Redesigning a minibinder for an archaeal DNA polymerase beta domain protein

The target is a region of an archaeal DNA polymerase beta domain protein: MQEKQSLDKLKVAVKKLREHYDVHAVILFGSRARGDYKPWSDYDLLIIADFTERYLDRIGRLLEILDLGINLEPHPYTLNEALEMLKKGSPTILDALSEGIILFESKKFEVVKKAYEELLKKGLKKSKVSYVLPEKE

The starting binder: DLEEILERLAKKAIKRFLEENPVDEEEKEEFEYYFERKAKRLIKMLLEAIKYEGGEEALEEIEDFPRDFYRILERWARRFRRRREEQ

The two are predicted to dock like this:
Amino acid sequence: MQEKQSLDKLKVAVKKLREHYDVHAVILFGSRARGDYKPWSDYDLLIIADFTERYLDRIGRLLEILDLGINLEPHPYTLNEALEMLKKGSPTILDALSEGIILFESKKFEVVKKAYEELLKKGLKKSKVSYVLPEKE
Amino acid sequence: DLEEILERLAKKAIKRFLEENPVDEEEKEEFEYYFERKAKRLIKMLLEAIKYEGGEEALEEIEDFPRDFYRILERWARRFRRRREEQ
């Protein structure tokens, strides 16, 4: 299996996503981004876009759009959902922001990055198994 | 509790899918293992998402889970078969 072929398919994935949604970010995270993956590991994609569907409808639709010959696991959220998850310490968003590979971002994604930077300034810490949110003020 | 309920529903849907789409015994075991694992991940993702949403939409998603999961299972099954054909 060639890493270049997978990268090309990830580029195709971004193009297809942008044909269907106003996409704000596509971020590869998890074992494929960290480099500790196995040959059968999924490609976990955080997708921040203008979704209007209920969560499982997003998943179903994205599985059709992203049927590209590699195991893409979509994690689809709206901008507001991503911000709320970030403020409440979701491992999904925090893993993507701390160790993810940004495949695409738009100007609207800046609000999420700024919120993440604020958490870091307030003392956000990562252990091997979890995140520790900063003290509230 | 809710997570366990959804996992039980997902296992029932996988079993029903295999009854409606018979495969050989080797493929059946591989199918069950692979899709039960993916279902557990999907359920965690769903519960995380609805935790940060509003209550009415979250309740509808939970009520519709068996129907919606079966559609997702159909899509997973198509990808799974394609991978086996590629060897």

All structures and outcomes here are model predictions, not experimental measurements.

Round 1. Do I5L and R75V make this a better or a worse binder?

Prediction: Neither; modelled binding is comparable, so the starting design stays. Binder position 5, in helix 1, has no stable target contact either way. In helix 3, Val75 still touches the target's Leu63 and Glu64 but loses arginine's salt bridge to Glu64 and hydrogen bond to the Gly60 backbone. Those polar links seem dispensable.

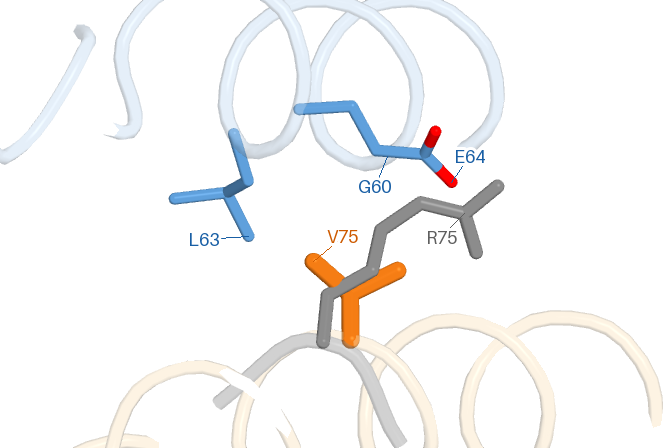
R75V beside target Gly60, Leu63 and Glu64, with the old side chain gray, the new one orange and target residues blue. Only one of the repeated predictions is pictured each time, with dashes for its possible hydrogen bonds; a bond that most other predictions lack is treated as absent in the text.

Round 2. How would you describe the impact of L46F and E48Y?

Prediction: Negligible, most likely, and neither is kept. In helix 2, Phe46 meets target Tyr55 and Leu56 as leucine does, suggesting room for a larger hydrophobic group. Tyr48 stays against target Met85 but lacks glutamate's hydrogen bond to Ser90.

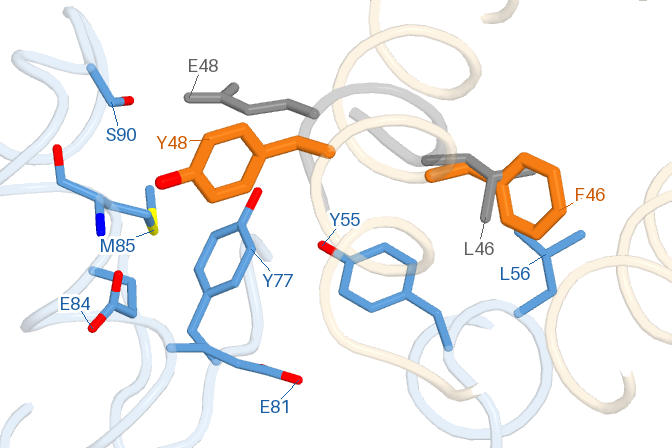
L46F and E48Y with target Tyr55, Leu56, Met85 and Ser90.

Round 3. What is your verdict on Y52N and R75V?

Prediction: Neutral, so the starting design stands. In helix 2, Tyr52 lies against target Glu84, Met85 and Lys88. The smaller asparagine leaves Met85 but hydrogen-bonds to Lys88, perhaps an even trade. Binder Val75 behaves as before.

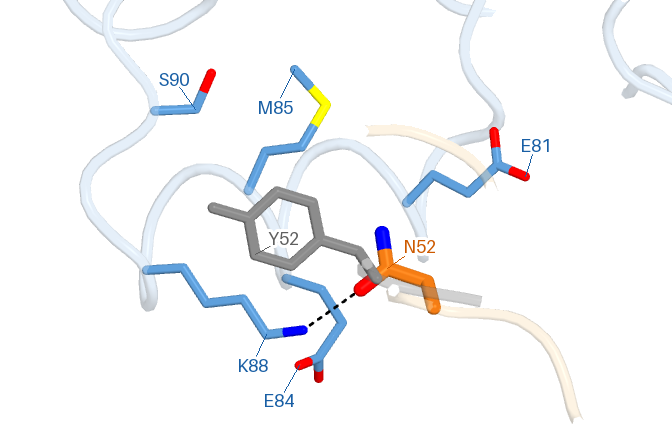
Y52N with target Glu84, Met85 and Lys88.

Round 4. What would you expect from E53F and E61D?

Prediction: Expect roughly unchanged binding; the pair is set aside. Phe53, in helix 2, removes a negative charge near target Glu81 and rests against Tyr77, Glu81 and Met85. In helix 3, the shorter Asp61 forms a salt bridge with target Arg54 but loses its hold on Tyr55, including a backbone hydrogen bond. Gain and loss may cancel.

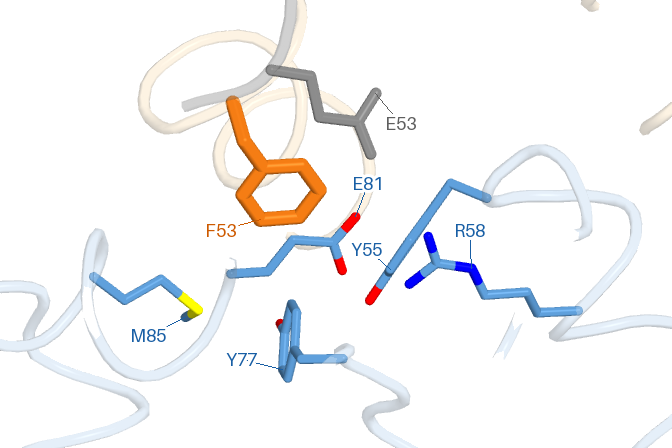
E53F with target Tyr77, Glu81 and Met85.

Round 5. Make a call on R75Y and Q87E: keep, cut, or indifferent?

Prediction: Indifferent; computed binding is flat, and neither is adopted. Tyr75 covers the same target residues as arginine, with a hydrogen bond replacing the salt bridge to Glu64. Glu87, at the binder's tail, only grazes target Trp40.

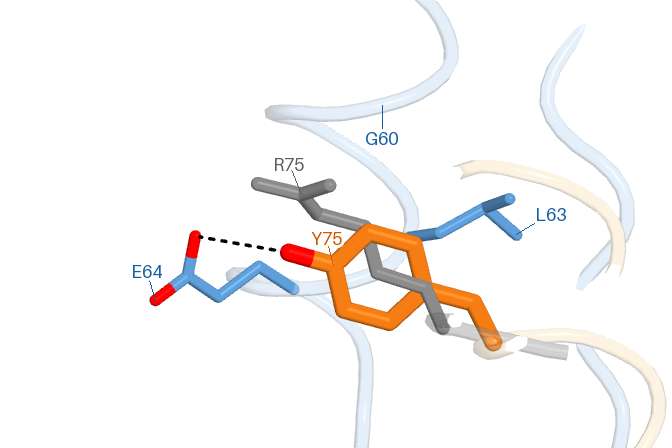
R75Y with target Gly60, Leu63 and Glu64.

Round 6. How do Y34T and R83T look for binding?

Prediction: Unremarkable, with modelled binding about the same and the starting design retained. Binder Tyr34 brushes target Asn71 and Arg83 leans on it, while neither threonine makes a lasting contact. These contacts appear to contribute little.

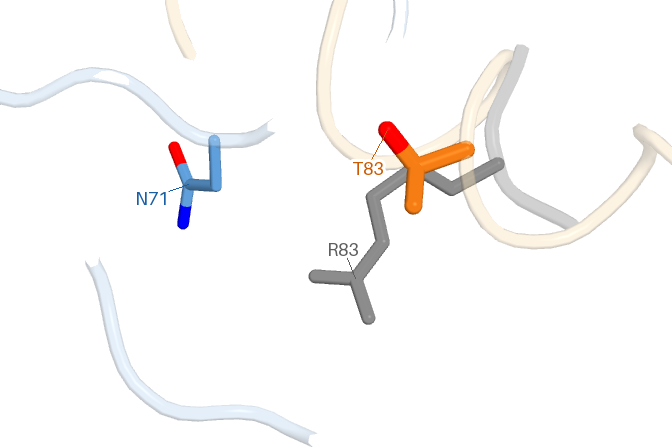
R83T with target Asn71.

Round 7. Is the binder better or worse with D68Q and I72T?

Prediction: Far worse, and both are dropped. In helix 3, Ile72 sits against the target's hydrophobic Leu56 and Ile59; the smaller, polar threonine loses both. Gln68 still touches target Leu56 and hydrogen-bonds to Asp57, but gives up a salt bridge to Arg54. Lost hydrophobic contact is a plausible cause, though this round cannot separate the changes.

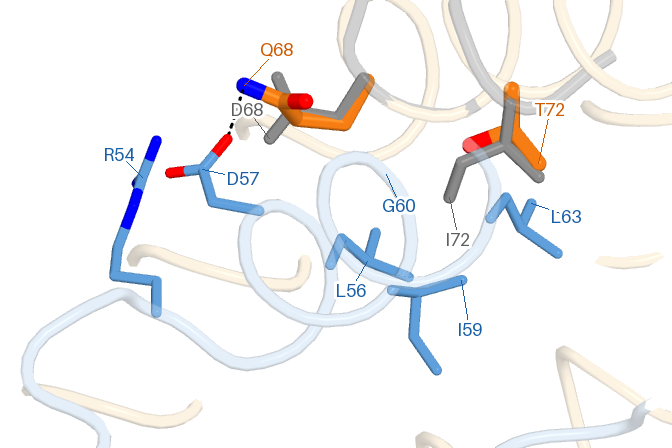
D68Q and I72T with target Arg54, Leu56, Asp57 and Ile59.

Round 8. What impact do K38G and F65L have?

Prediction: Strongly negative, most likely, so neither stays. In the best design so far, Lys38 in helix 2 pairs with target Asp42 and Glu73, and Phe65 in helix 3 touches target Leu56. The variant cannot be placed reliably, so its contacts are unknown. Glycine removes the charge and may loosen the helix, while leucine offers less hydrophobic surface; either could matter.

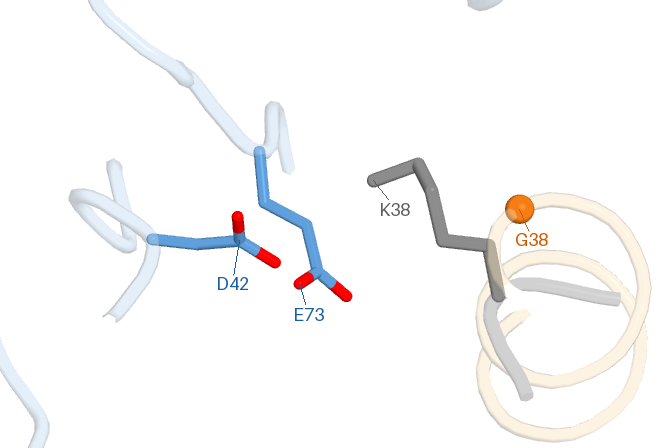
K38G with target Asp42 and Glu73.

Round 9. Your verdict on L42P and E48M?

Prediction: Highly detrimental, and the pair is discarded. Binder Leu42 ordinarily nestles against target Leu56 and Ile59, and Glu48 hydrogen-bonds to target Ser90. No trustworthy arrangement emerges for the variant. Proline, which lacks a backbone NH, may disrupt helix 2, although a cost from Met48 cannot be excluded.

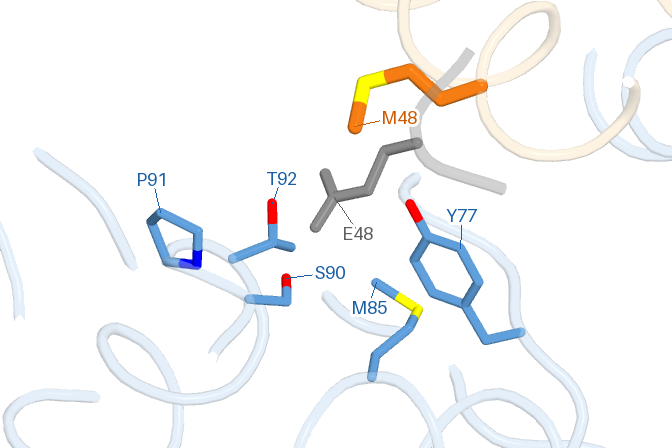
E48M, with the variant overlaid on the earlier design's pose, near target Met85, Ser90 and Thr92.

Round 10. What would you expect if R75P and R79Y were applied?

Prediction: Expect stronger binding, probably; this becomes the best design so far. Pro75 keeps contact with target Leu63 while shedding arginine's polar links. Tyr79 exchanges a hydrogen bond to the target's Leu72 backbone for contact along the loop of Gly69, Ile70 and Asn71, and binder Lys38 gains a hydrogen bond to Asn71. A broad ring may suit that loop, but neither change is tried alone.

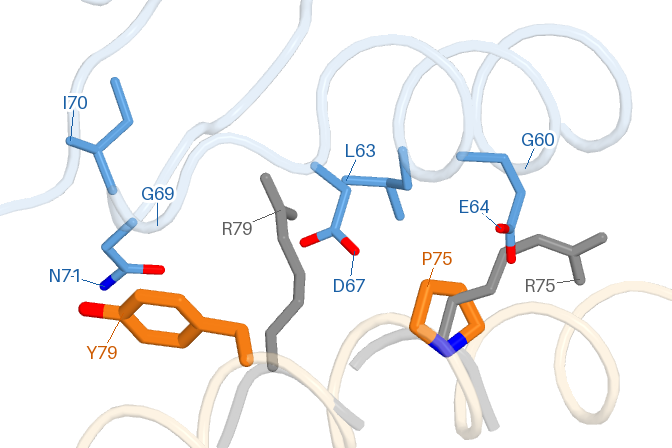
R75P and R79Y with target Leu63, Gly69, Ile70 and Asn71.

Round 11. Keep, cut, or indifferent on R37E and F65L?

Prediction: Cut; predicted binding worsens sharply. Reversing the charge at binder position 37 removes a salt bridge to target Asp42 and may repel that acidic patch. Leu65 still touches target Leu56. F65L has now appeared in two large setbacks, so the ring may matter, but each time a positive charge is also removed.

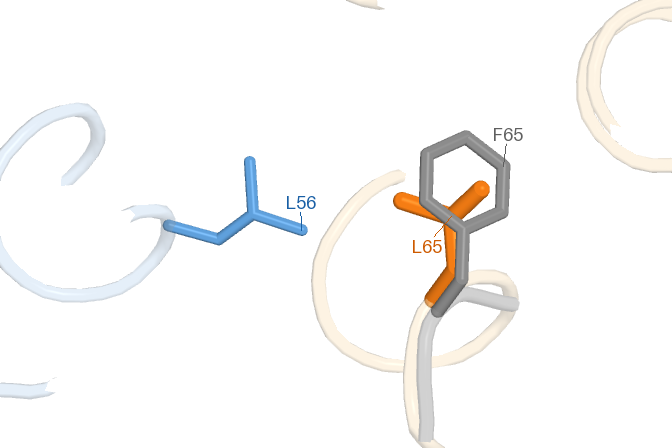
F65L with target Leu56.

Round 12. How do L42M and D64G look?

Prediction: Poor; computed binding deteriorates, and both are rejected. Met42 reaches target Leu56 but not Ile59, whereas the branched leucine meets both. Gly64 loses aspartate's salt bridge to target Arg54 and may make helix 3 less stable. Either loss could explain the decline.

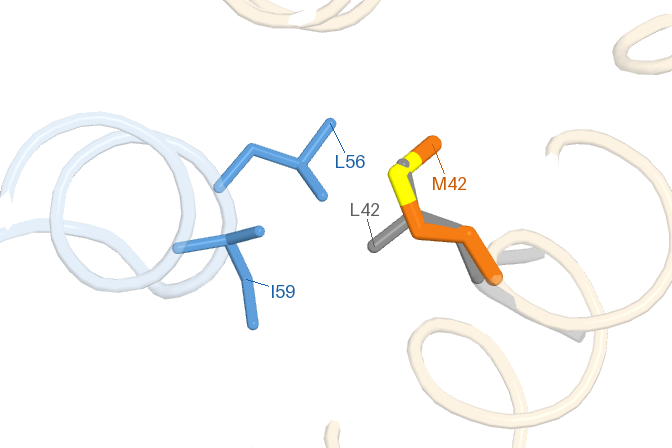
L42M with target Leu56 and Ile59.

Round 13. Do Y34F and R78I give a better or a worse binder?

Prediction: Neither; it stays comparable, and they are not carried forward. Phe34, like tyrosine, only skims target Asn71. Ile78, in helix 3, forfeits salt bridges to target Glu64 and Asp67, which suggests those bridges add little.

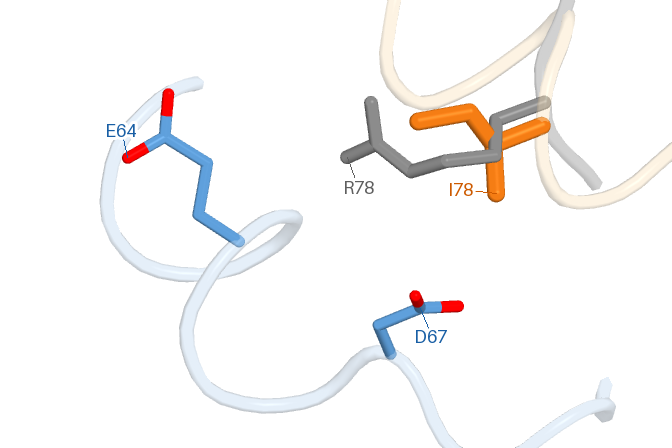
R78I with target Glu64 and Asp67.

Round 14. How would you describe the impact of E53A and D68A?

Prediction: Positive, most likely, and both join the best design so far. Binder Glu53 has no stable contact at this stage, whereas alanine tucks against target Glu81 and Met85. Ala68 stays on target Leu56, losing the salt bridge to Arg54 but also the repulsion from Asp57. Elsewhere, binder Glu48 gains a hydrogen bond to the target's Thr92 backbone, and Tyr52 trades target Glu84 for Gly89 and Ser90.

Removing acids near target acids may help, as may alanine's preference for helices, though the credit cannot be divided. Since the Asp68 bridge can be spared here, I72T becomes the likelier culprit in round 7.

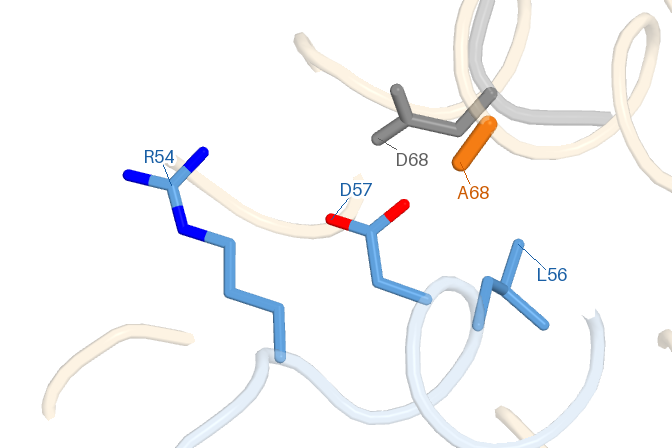
D68A with target Arg54, Leu56 and Asp57.

Round 15. What is the verdict on A49M and R78D?

Prediction: Neutral, so neither is kept. In helix 2, Met49 preserves alanine's contact with target Tyr55 and extends to Tyr77. Asp78 loses the salt bridges to target Glu64 and Asp67. The effects could offset each other, but round 13 suggests both are simply small.

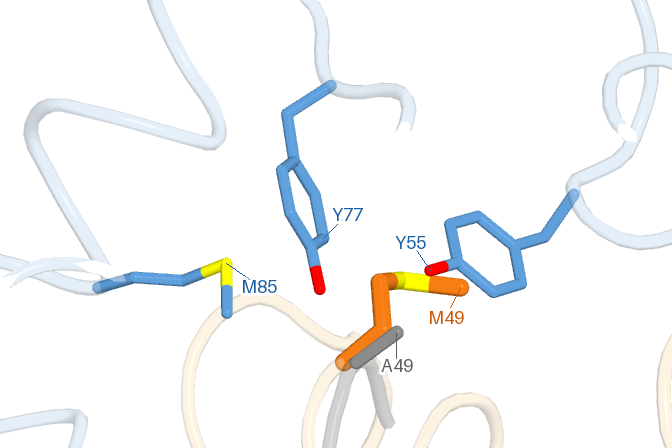
A49M with target Tyr55, Tyr77 and Met85.

Round 16. What would you expect from Y52H and R67Y?

Prediction: Expect weaker binding, likely; the pair is dropped. Binder Tyr52 spans target Met85 and the stretch from Lys88 to Pro91, while the smaller histidine retains only Met85 and Lys88. Neighboring Ala53 also loses its target contacts. In helix 3, Tyr67 gives up arginine's salt bridge to target Asp57. Asparagine is tolerated at 52 in round 3, albeit in an earlier design, so size there may not be the explanation.

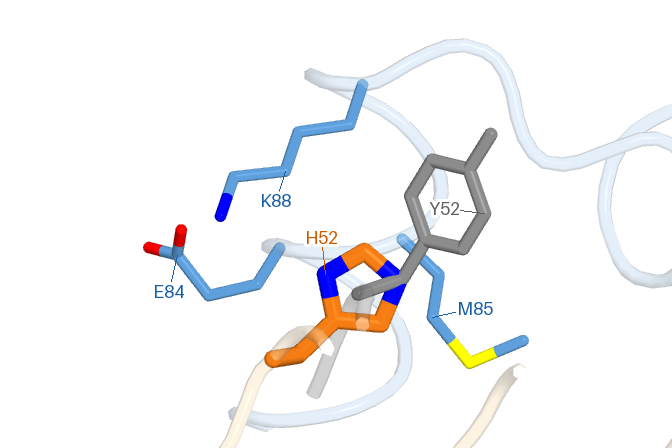
Y52H, with the old binder overlaid on the new pose, near target Glu84, Met85 and Lys88.

Round 17. Your call on E48A and R78K: keep, cut, or indifferent?

Prediction: Indifferent; modelled binding is flat, and the best design so far stays. Ala48 loses hydrogen bonds to target Ser90 and Thr92, perhaps offset as binder Ala49 and Ala53 meet target Tyr77. Lys78 makes only glancing contact with target Asp67, so arginine's bridges again seem optional.

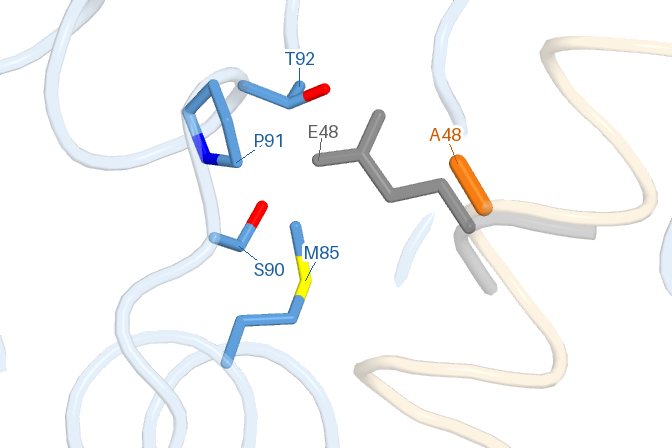
E48A with target Met85, Ser90, Pro91 and Thr92.

The best design overall comes from round 14. It carries E53A, D68A, R75P and R79Y and is predicted to bind better than the start: DLEEILERLAKKAIKRFLEENPVDEEEKEEFEYYFERKAKRLIKMLLEAIKYAGGEEALEEIEDFPRAFYRILEPWARYFRRRREEQ

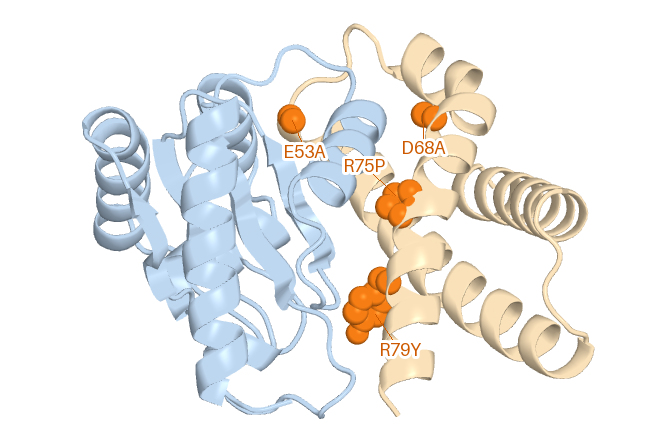
The final complex, with the target pale blue, the binder pale orange and side chains that differ from the start as orange spheres.

What does this target want from a binder? The predictions favor hydrophobic cover for its Tyr55, Leu56 and Ile59, supplied by binder Leu42, Leu46, Phe65 and Ile72. They also favor complementary charges: binder Arg37, Lys38 and Arg41 toward the acidic patch around target Asp42, binder Asp64 toward target Arg54, and binder Arg67 toward target Asp57.

Around that core, they favor alanines at binder positions 53 and 68, and Pro75 together with a tyrosine at 79 that lies along the target's Gly69 to Asn71 loop. Binder Tyr52 seems worth retaining, while positions 34, 75 and 78 accept varied side chains. With the caution that every change comes paired with another, the predictions argue against proline or glycine at binder positions 38, 42 and 64 as tried here, smaller or polar replacements at 65 and 72, and acids facing the target's acids.